The target was a DUF6706 family protein from Sphingobacterium, possibly a single domain of it.

Target sequence: MIIREALKAKVSIPAKQNTIDLILTENGLVPENEYNPADETARRNMDLSQAGLILWICTNPKSVKELDYQITQQDITDLLNLRAGILRRWGVNDEFADEGPTIEIISELW

Starting nanobody, numbered sequentially along the chain: EVQLVESGGGLVQAGGSLRLSCVASGITLGLYSMAWYRQPPGNERDWVATIIGSFPGYADSVKGRFTVSRDNAKNTLYLQMNSLEPEDTATYYCWDNFNYIWGQGTLVTVSS

Co-folded model of the target and the binder:
């Protein structure tokens, strides 16, 4: 399975290919290459790409609604909790890593 | 440690319905990304559906016919398959996207 398809399968919400490819490239992955989950660096970069795509989806309600997708407040909570778990697994900390404050801020965009 | 056990596969006629189950042990299914994949005879595994919390997504080939869901009280992931076609014949696998764990698979055969 190529890396682009693997990220799409990890996050079931549609996004434009340019968005998916940018997130992958920012995390050191080449979208057309084969995904090897046995490689720890590839796993880390894929997991962080999933976290990045989750944040993009939750902060871009207009783009998600254009694709005819409905996202509830509980869905946003679930997505951001998964993101936080991914960040904790790899020891990554950013401005949006704390679930409670992040959920409050982002939920108001919806 | 997560272990995933699929069940509910079998022989069904075209147009029929089947519900697959995936019981997790060693961890609560909770908020993690879980998925269904299928491997048709002689082919590679294909993505079928993903669910994150209660938010589902589907491959185009199954959209409108298949429904992924979970029951947290039973620690179980489901795949409801309706309007089955012979092309849906495959071994169906439960996949934990967070822990990178496959189930053993359950065979679904759709006869015409």
């Amino acid at each position: 399975m190529i890396i682009r398809e693997a990220l799409k399968a990890k996050v079931s919400i549609p996004a434009k290919q340019n968005t998916i490819d940018l997130i992958l490239t920012e995390n050191g992955l080449v979208p057309e290459n084969e995904y090897n989950p046995a490689d720890e660096t590839a796993r880390r970069n894929m997991d962080l790409s999933q976290a990045g795509l989750i944040l993009w989806i939750c902060t871009n309600p207009k783009s998600v609604k254009e694709l005819d997708y409905q996202i509830t407040q509980q869905d946003i909570t679930d997505l951001l909790n998964l993101r936080a778990g991914i960040l904790r697994r790899w020891g990554v900390n950013d401005e949006f890593a704390d679930e409670g404050p992040t959920i409050e801020i982002i939920s108001e965009l919806w | 440690e997560v272990q995933l056990v699929e069940s509910g596969g079998g022989l069904v006629q075209a147009g029929g319905s089947l519900r697959l189950s995936c019981v997790a042990s060693g961890i609560t299914l909770g908020l993690y990304s879980m998925a269904w994949y299928r491997q048709p005879p002689g082919n590679e595994r294909d993505w079928v559906a993903t669910i994150i919390g209660s938010f589902p997504g589907y491959a185009d080939s199954v959209k409108g016919r298949f429904t992924v869901s979970r029951d947290n009280a039973k620690n179980t992931l489901y795949l409801q398959m309706n309007s089955l076609e012979p092309e849906d014949t495959a071994t169906y696998y439960c996949w934990d996207n967070f822990n990178y764990i496959w189930g053993q698979g359950t065979l679904v055969t759709v006869s015409s």

All structures and effects described here were computed from models of the binding interface, and none was measured.

For the binder carrying S33G, predicted association with the target was on par with the starting template, which was kept. Ser33 in CDR1 had hydrogen-bonded to the backbone of target Lys10, whereas glycine made no steady contact. That bond appeared dispensable.

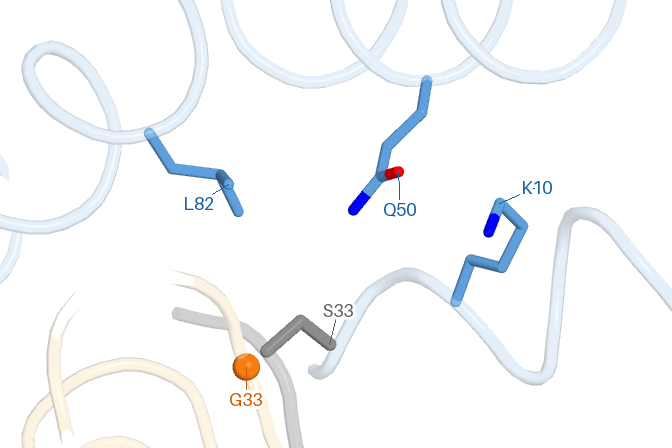
S33G near target Lys10, Gln50 and Leu82, with the old side chain gray, the new one orange and target residues blue. Dashes in these pictures mark polar contacts in a single prediction; some don't hold up in repeat predictions, and the text doesn't count them.

Under L29F, predicted affinity went down, and the mutation was discarded. Leu29 in CDR1 had no steady target contact, and the phenylalanine design could not be placed confidently. The larger ring may have disturbed the loop itself, though the contacts gave no explanation.

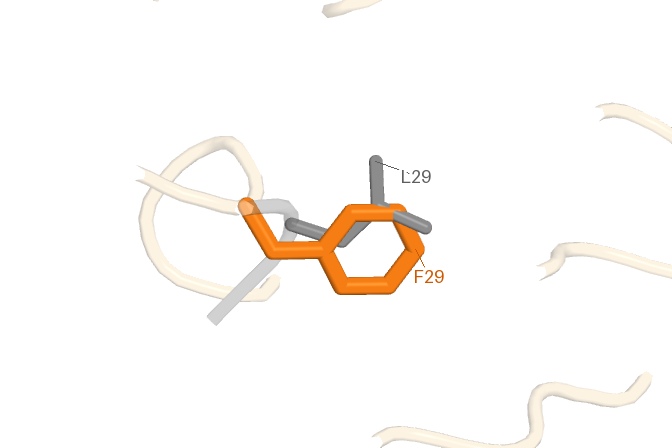
L29F, with no target residue close enough to be drawn.

Given Y32N, predicted binding rose, and this design became the template. Tyrosine and asparagine at this CDR1 position both only grazed target Leu82, so the contacts did not account for the gain.

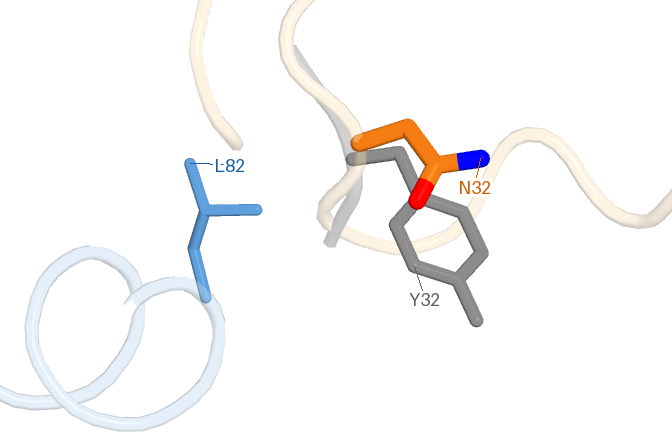
Y32N beside target Leu82.

With T50H, modelled association was strongly disfavored relative to the template. Thr50 in CDR2 had hydrogen-bonded to the backbone of target Ala9, and histidine gave no reliable binding pose. A ring probably could not fit so near the target's main chain. Threonine stayed.

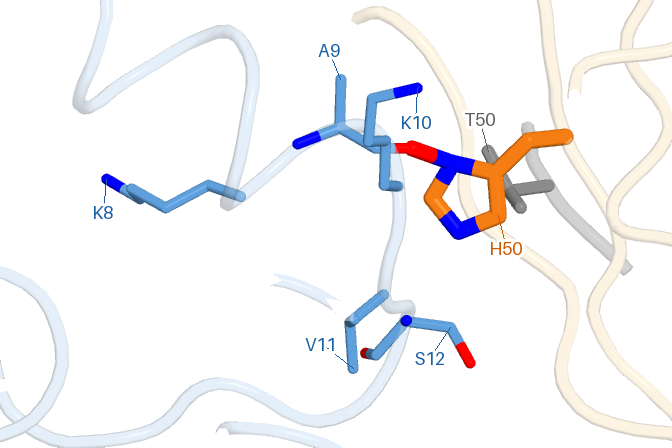
T50H beside target Ala9, Lys10 and Ser12.

Under G53V, predicted affinity went up, and the mutation was carried forward. Gly53 in CDR2 had scarcely reached target Asp78. Valine packed against both Asp78 and Leu79, and binder Thr50 gained contact with target Ser12. The small branched side chain likely filled vacant space against the target helix.

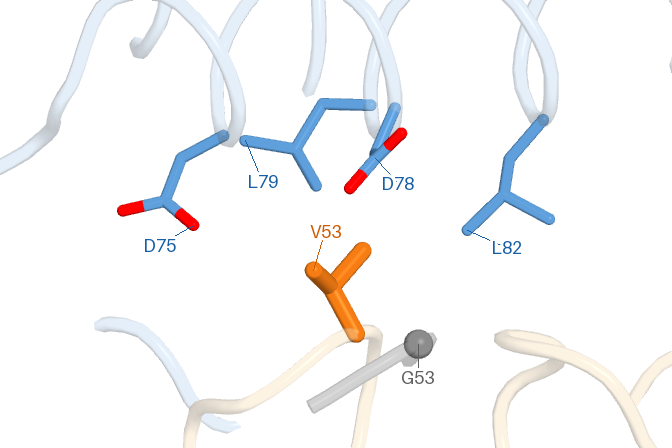
G53V near target Asp75, Asp78, Leu79 and Leu82.

Computed binding rose with F55L, which joined the template. Phe55 in CDR2 had lain against target Ile13, Tyr69, Ile71 and Asp75. Leucine retained only the Ile71 packing and the backbone hydrogen bond to target Ser12. Elsewhere, binder Ile52 reached target Ile54 and binder Val53 reached target Asp75, while binder Tyr100 lost its packing on target Asp47. A smaller hydrophobic residue may have let CDR2 seat more closely.

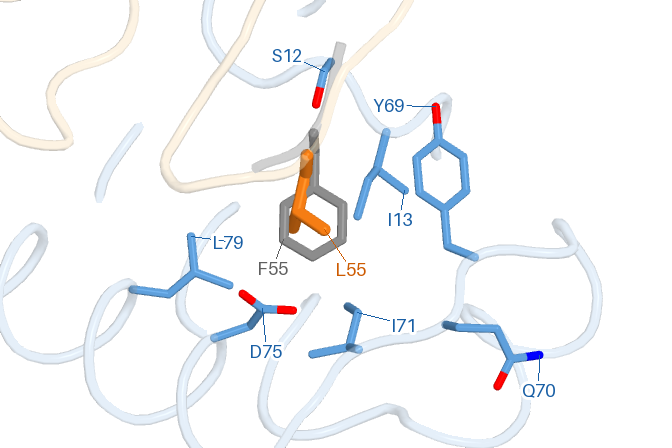
F55L among target Ser12, Ile13, Tyr69, Ile71 and Asp75.

For the binder carrying N97G, predicted association matched the template, which was retained. Asn97 in CDR3 had packed on target Lys10 and hydrogen-bonded to it through the binder backbone. Glycine kept the bond, and binder Trp95 took up packing on the lysine, suggesting that the asparagine side chain was replaceable.

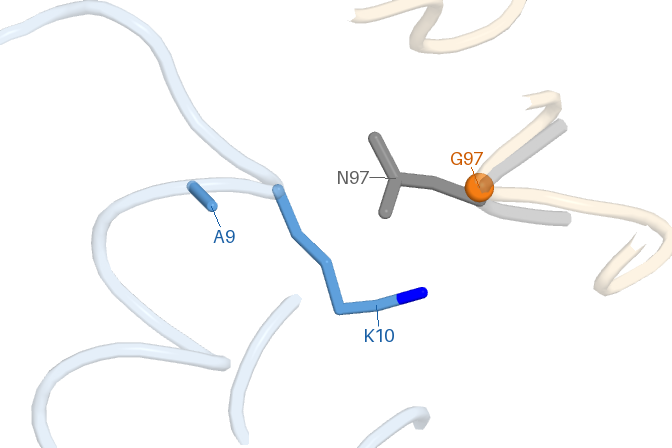
N97G beside target Ala9 and Lys10.

Under T50W, predicted affinity fell sharply, and the mutation was rejected. Tryptophan packed on target Ala9 and Lys10 but lost threonine's bond to the Ala9 backbone and its contact with Ser12. Binder Asn97 changed how it bonded to Lys10, and framework Tyr37 left target Met1. As with histidine, bulk seemed a poor substitute for a compact hydroxyl-bearing residue.

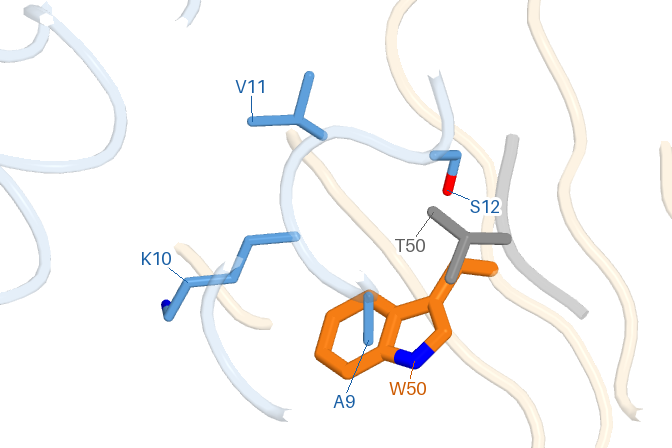
T50W beside target Ala9, Lys10, Val11 and Ser12.

Given L55G, modelled binding dropped steeply, so leucine stayed. Leu55 had packed on target Ile71 and made a backbone bond to Ser12, whereas the glycine design had no dependable pose. Although shrinking phenylalanine had helped, this site apparently still needed a hydrophobic side chain, and glycine may also have loosened the loop.

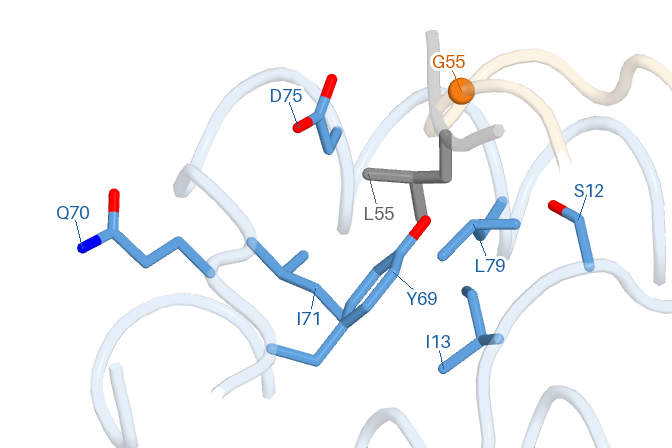
L55G near target Ser12, Ile13, Tyr69 and Ile71.

With S33R, predicted association was heavily disfavored, and the template was unchanged. Serine had bonded to the backbone of target Lys10, but the arginine complex could not be modelled with confidence. Since glycine was tolerated, the likely problem was a long, positive side chain crowded in near the lysine.

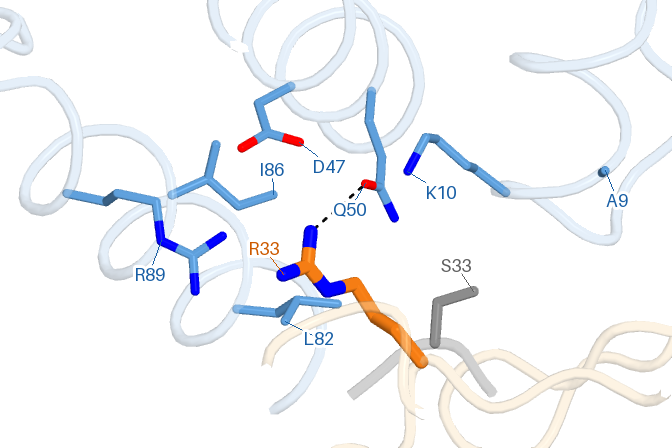
S33R near target Lys10, Asp47, Gln50 and Arg89.

Under Y100F, computed affinity went far down, and tyrosine was kept. Tyr100 in CDR3 had hydrogen-bonded to target Lys10, Tyr35 and Asp47 while packing on Tyr35, Pro37 and Arg43. Phenylalanine held only the Arg43 contact. The two differ by just a hydroxyl, which presumably anchored the ring in this polar site.

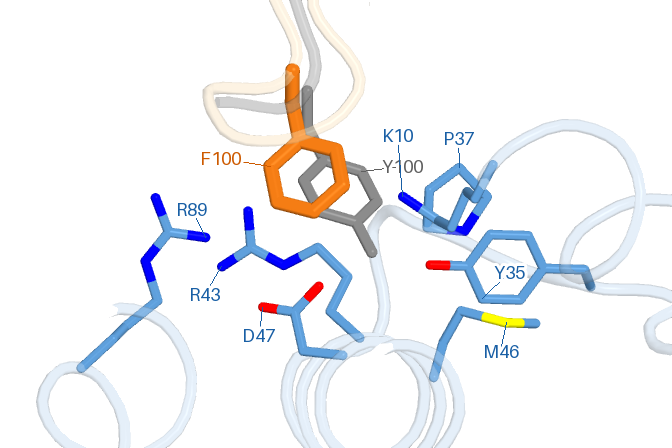
Y100F among target Lys10, Tyr35, Pro37, Arg43 and Asp47.

Predicted binding dropped with Y100D, which was also set aside. Aspartate kept none of tyrosine's bonds or packing and was probably too short to reach those partners, so polarity alone seemed insufficient. The contacts did not explain why it cost less than phenylalanine.

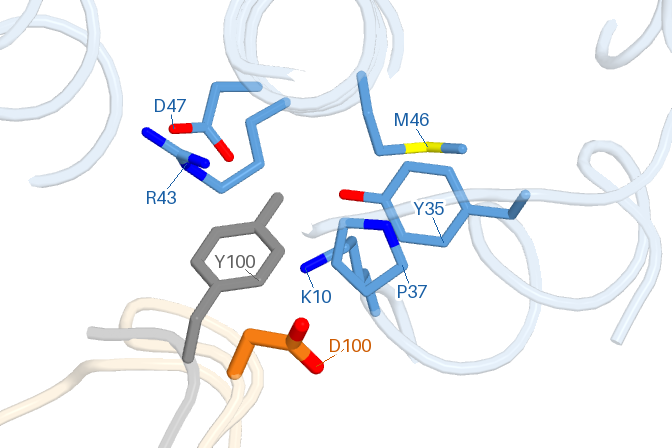
Y100D near target Lys10, Tyr35, Arg43 and Asp47.

For the binder carrying N97Y, modelled association was on par with the template, and asparagine remained. Tyrosine packed on target Ala9 as well as Lys10 but lacked the backbone bond to Lys10. Binder Trp47, Ile52 and Leu55 gained packing, while Leu55 and Tyr100 lost bonds to target Ser12 and Tyr35, respectively. These changes apparently cancelled out.

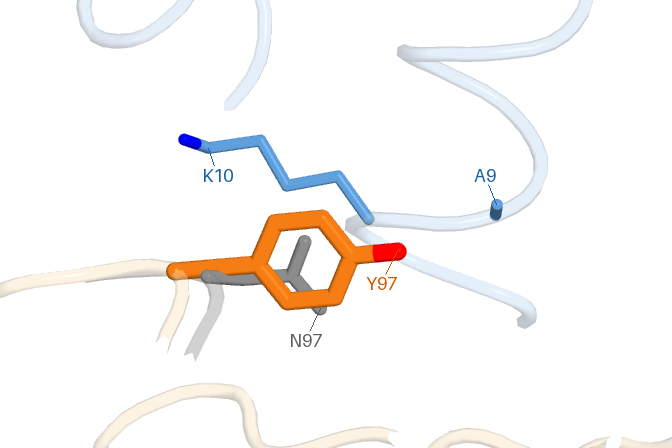
N97Y beside target Ala9 and Lys10.

Under L31D, predicted affinity held steady, and the mutation was not adopted. Leu31 in CDR1 had packed on target Asp78. Aspartate kept that contact while bringing two negative charges together, perhaps tolerated because water could screen them.

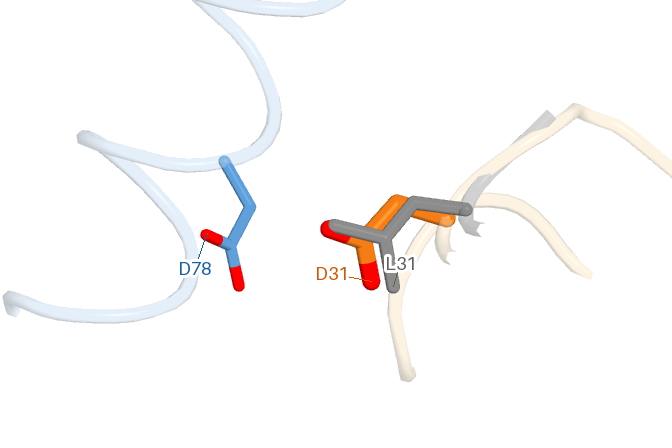
L31D beside target Asp78.

Given G57A, computed binding dropped, so glycine was retained. Gly57 in CDR2 had only brushed target Ser12 and Tyr69. Alanine packed on Ser12, and binder Leu55 and Tyr100 gained contacts, but binder Ile52 and Val53 lost theirs with target Ile54 and Asp75, respectively. The added methyl may have nudged the loop out of its preferred position.

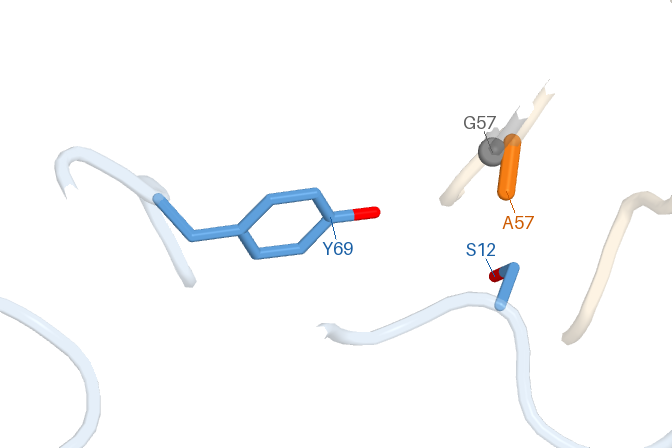
G57A near target Ser12 and Tyr69.

With N97Q, predicted association was about equal to that of the template, which stood. Glutamine preserved both interactions with target Lys10 and added a hydrogen bond to the backbone of Ala9, while binder Phe98 reached target Leu82. The extra contacts brought no evident benefit.

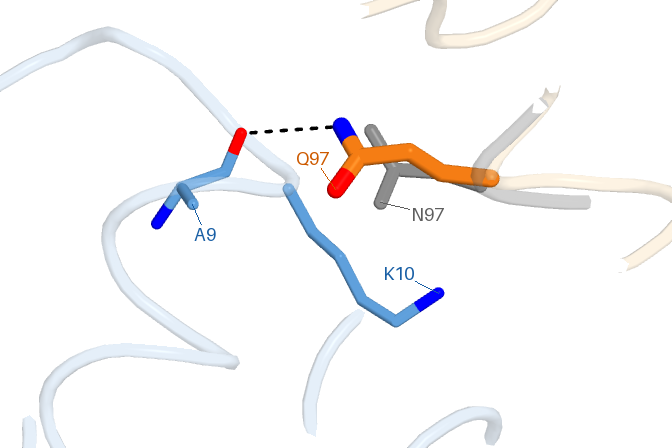
N97Q beside target Ala9 and Lys10.

Under N97D, predicted affinity went up, and this design became the template. Aspartate still packed on target Lys10 but traded the backbone bond for a salt bridge. Binder Ile52, Leu55 and Phe98 gained packing on target Ile13, Asp75 and Leu82, respectively, while binder Val53 left Asp75 and Leu55 lost its bond to target Ser12. Neutral glycine, tyrosine and glutamine had all made little difference, so charge pairing was the likeliest source of the gain.

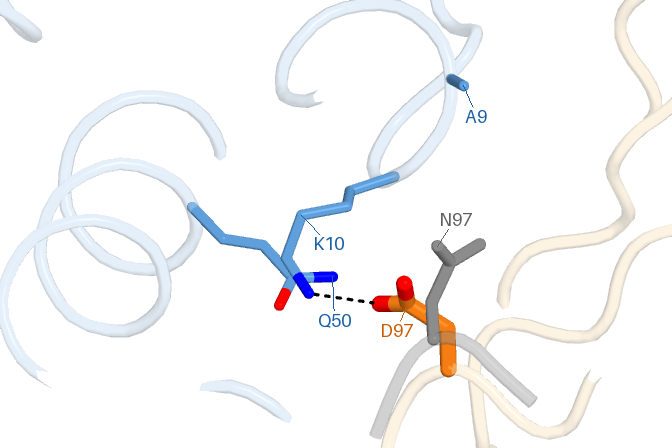
N97D near target Ala9, Lys10 and Gln50.

The best design combined Y32N, G53V, F55L and N97D. It had a confidently modelled interface and was predicted to bind far better than the starting nanobody.

Final sequence: EVQLVESGGGLVQAGGSLRLSCVASGITLGLNSMAWYRQPPGNERDWVATIIVSLPGYADSVKGRFTVSRDNAKNTLYLQMNSLEPEDTATYYCWDDFNYIWGQGTLVTVSS

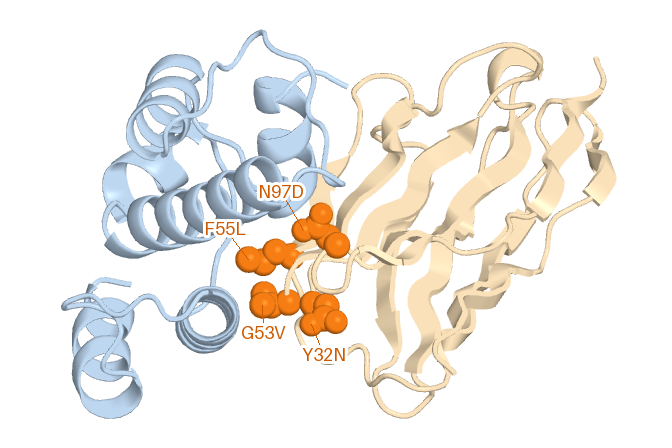
The final complex, with the target pale blue, the binder pale orange and side chains that differ from the start as orange spheres.

Overall, the predictions favored a binder that engaged two areas of the target. Around target Lys10, they favored an acidic residue at binder position 97, tyrosine at 100 to bond with target Lys10, Tyr35 and Asp47, and compact threonine at 50 against the backbone of target Ala9. On the surface formed by target Ile13, Ile71, Asp78 and Leu79, they favored modest hydrophobic side chains, valine at binder position 53 and leucine at 55. Binder Ile52 and Phe98 also packed extensively, the latter along target Leu82 to Arg89, but neither was varied. Asparagine was preferred to tyrosine at 32 for reasons that remained unclear.

The predictions argued against rings at binder position 50, arginine at 33, phenylalanine at 29, removing the side chain at 55, replacing Gly57 with alanine, and giving up either the hydroxyl or the reach of Tyr100.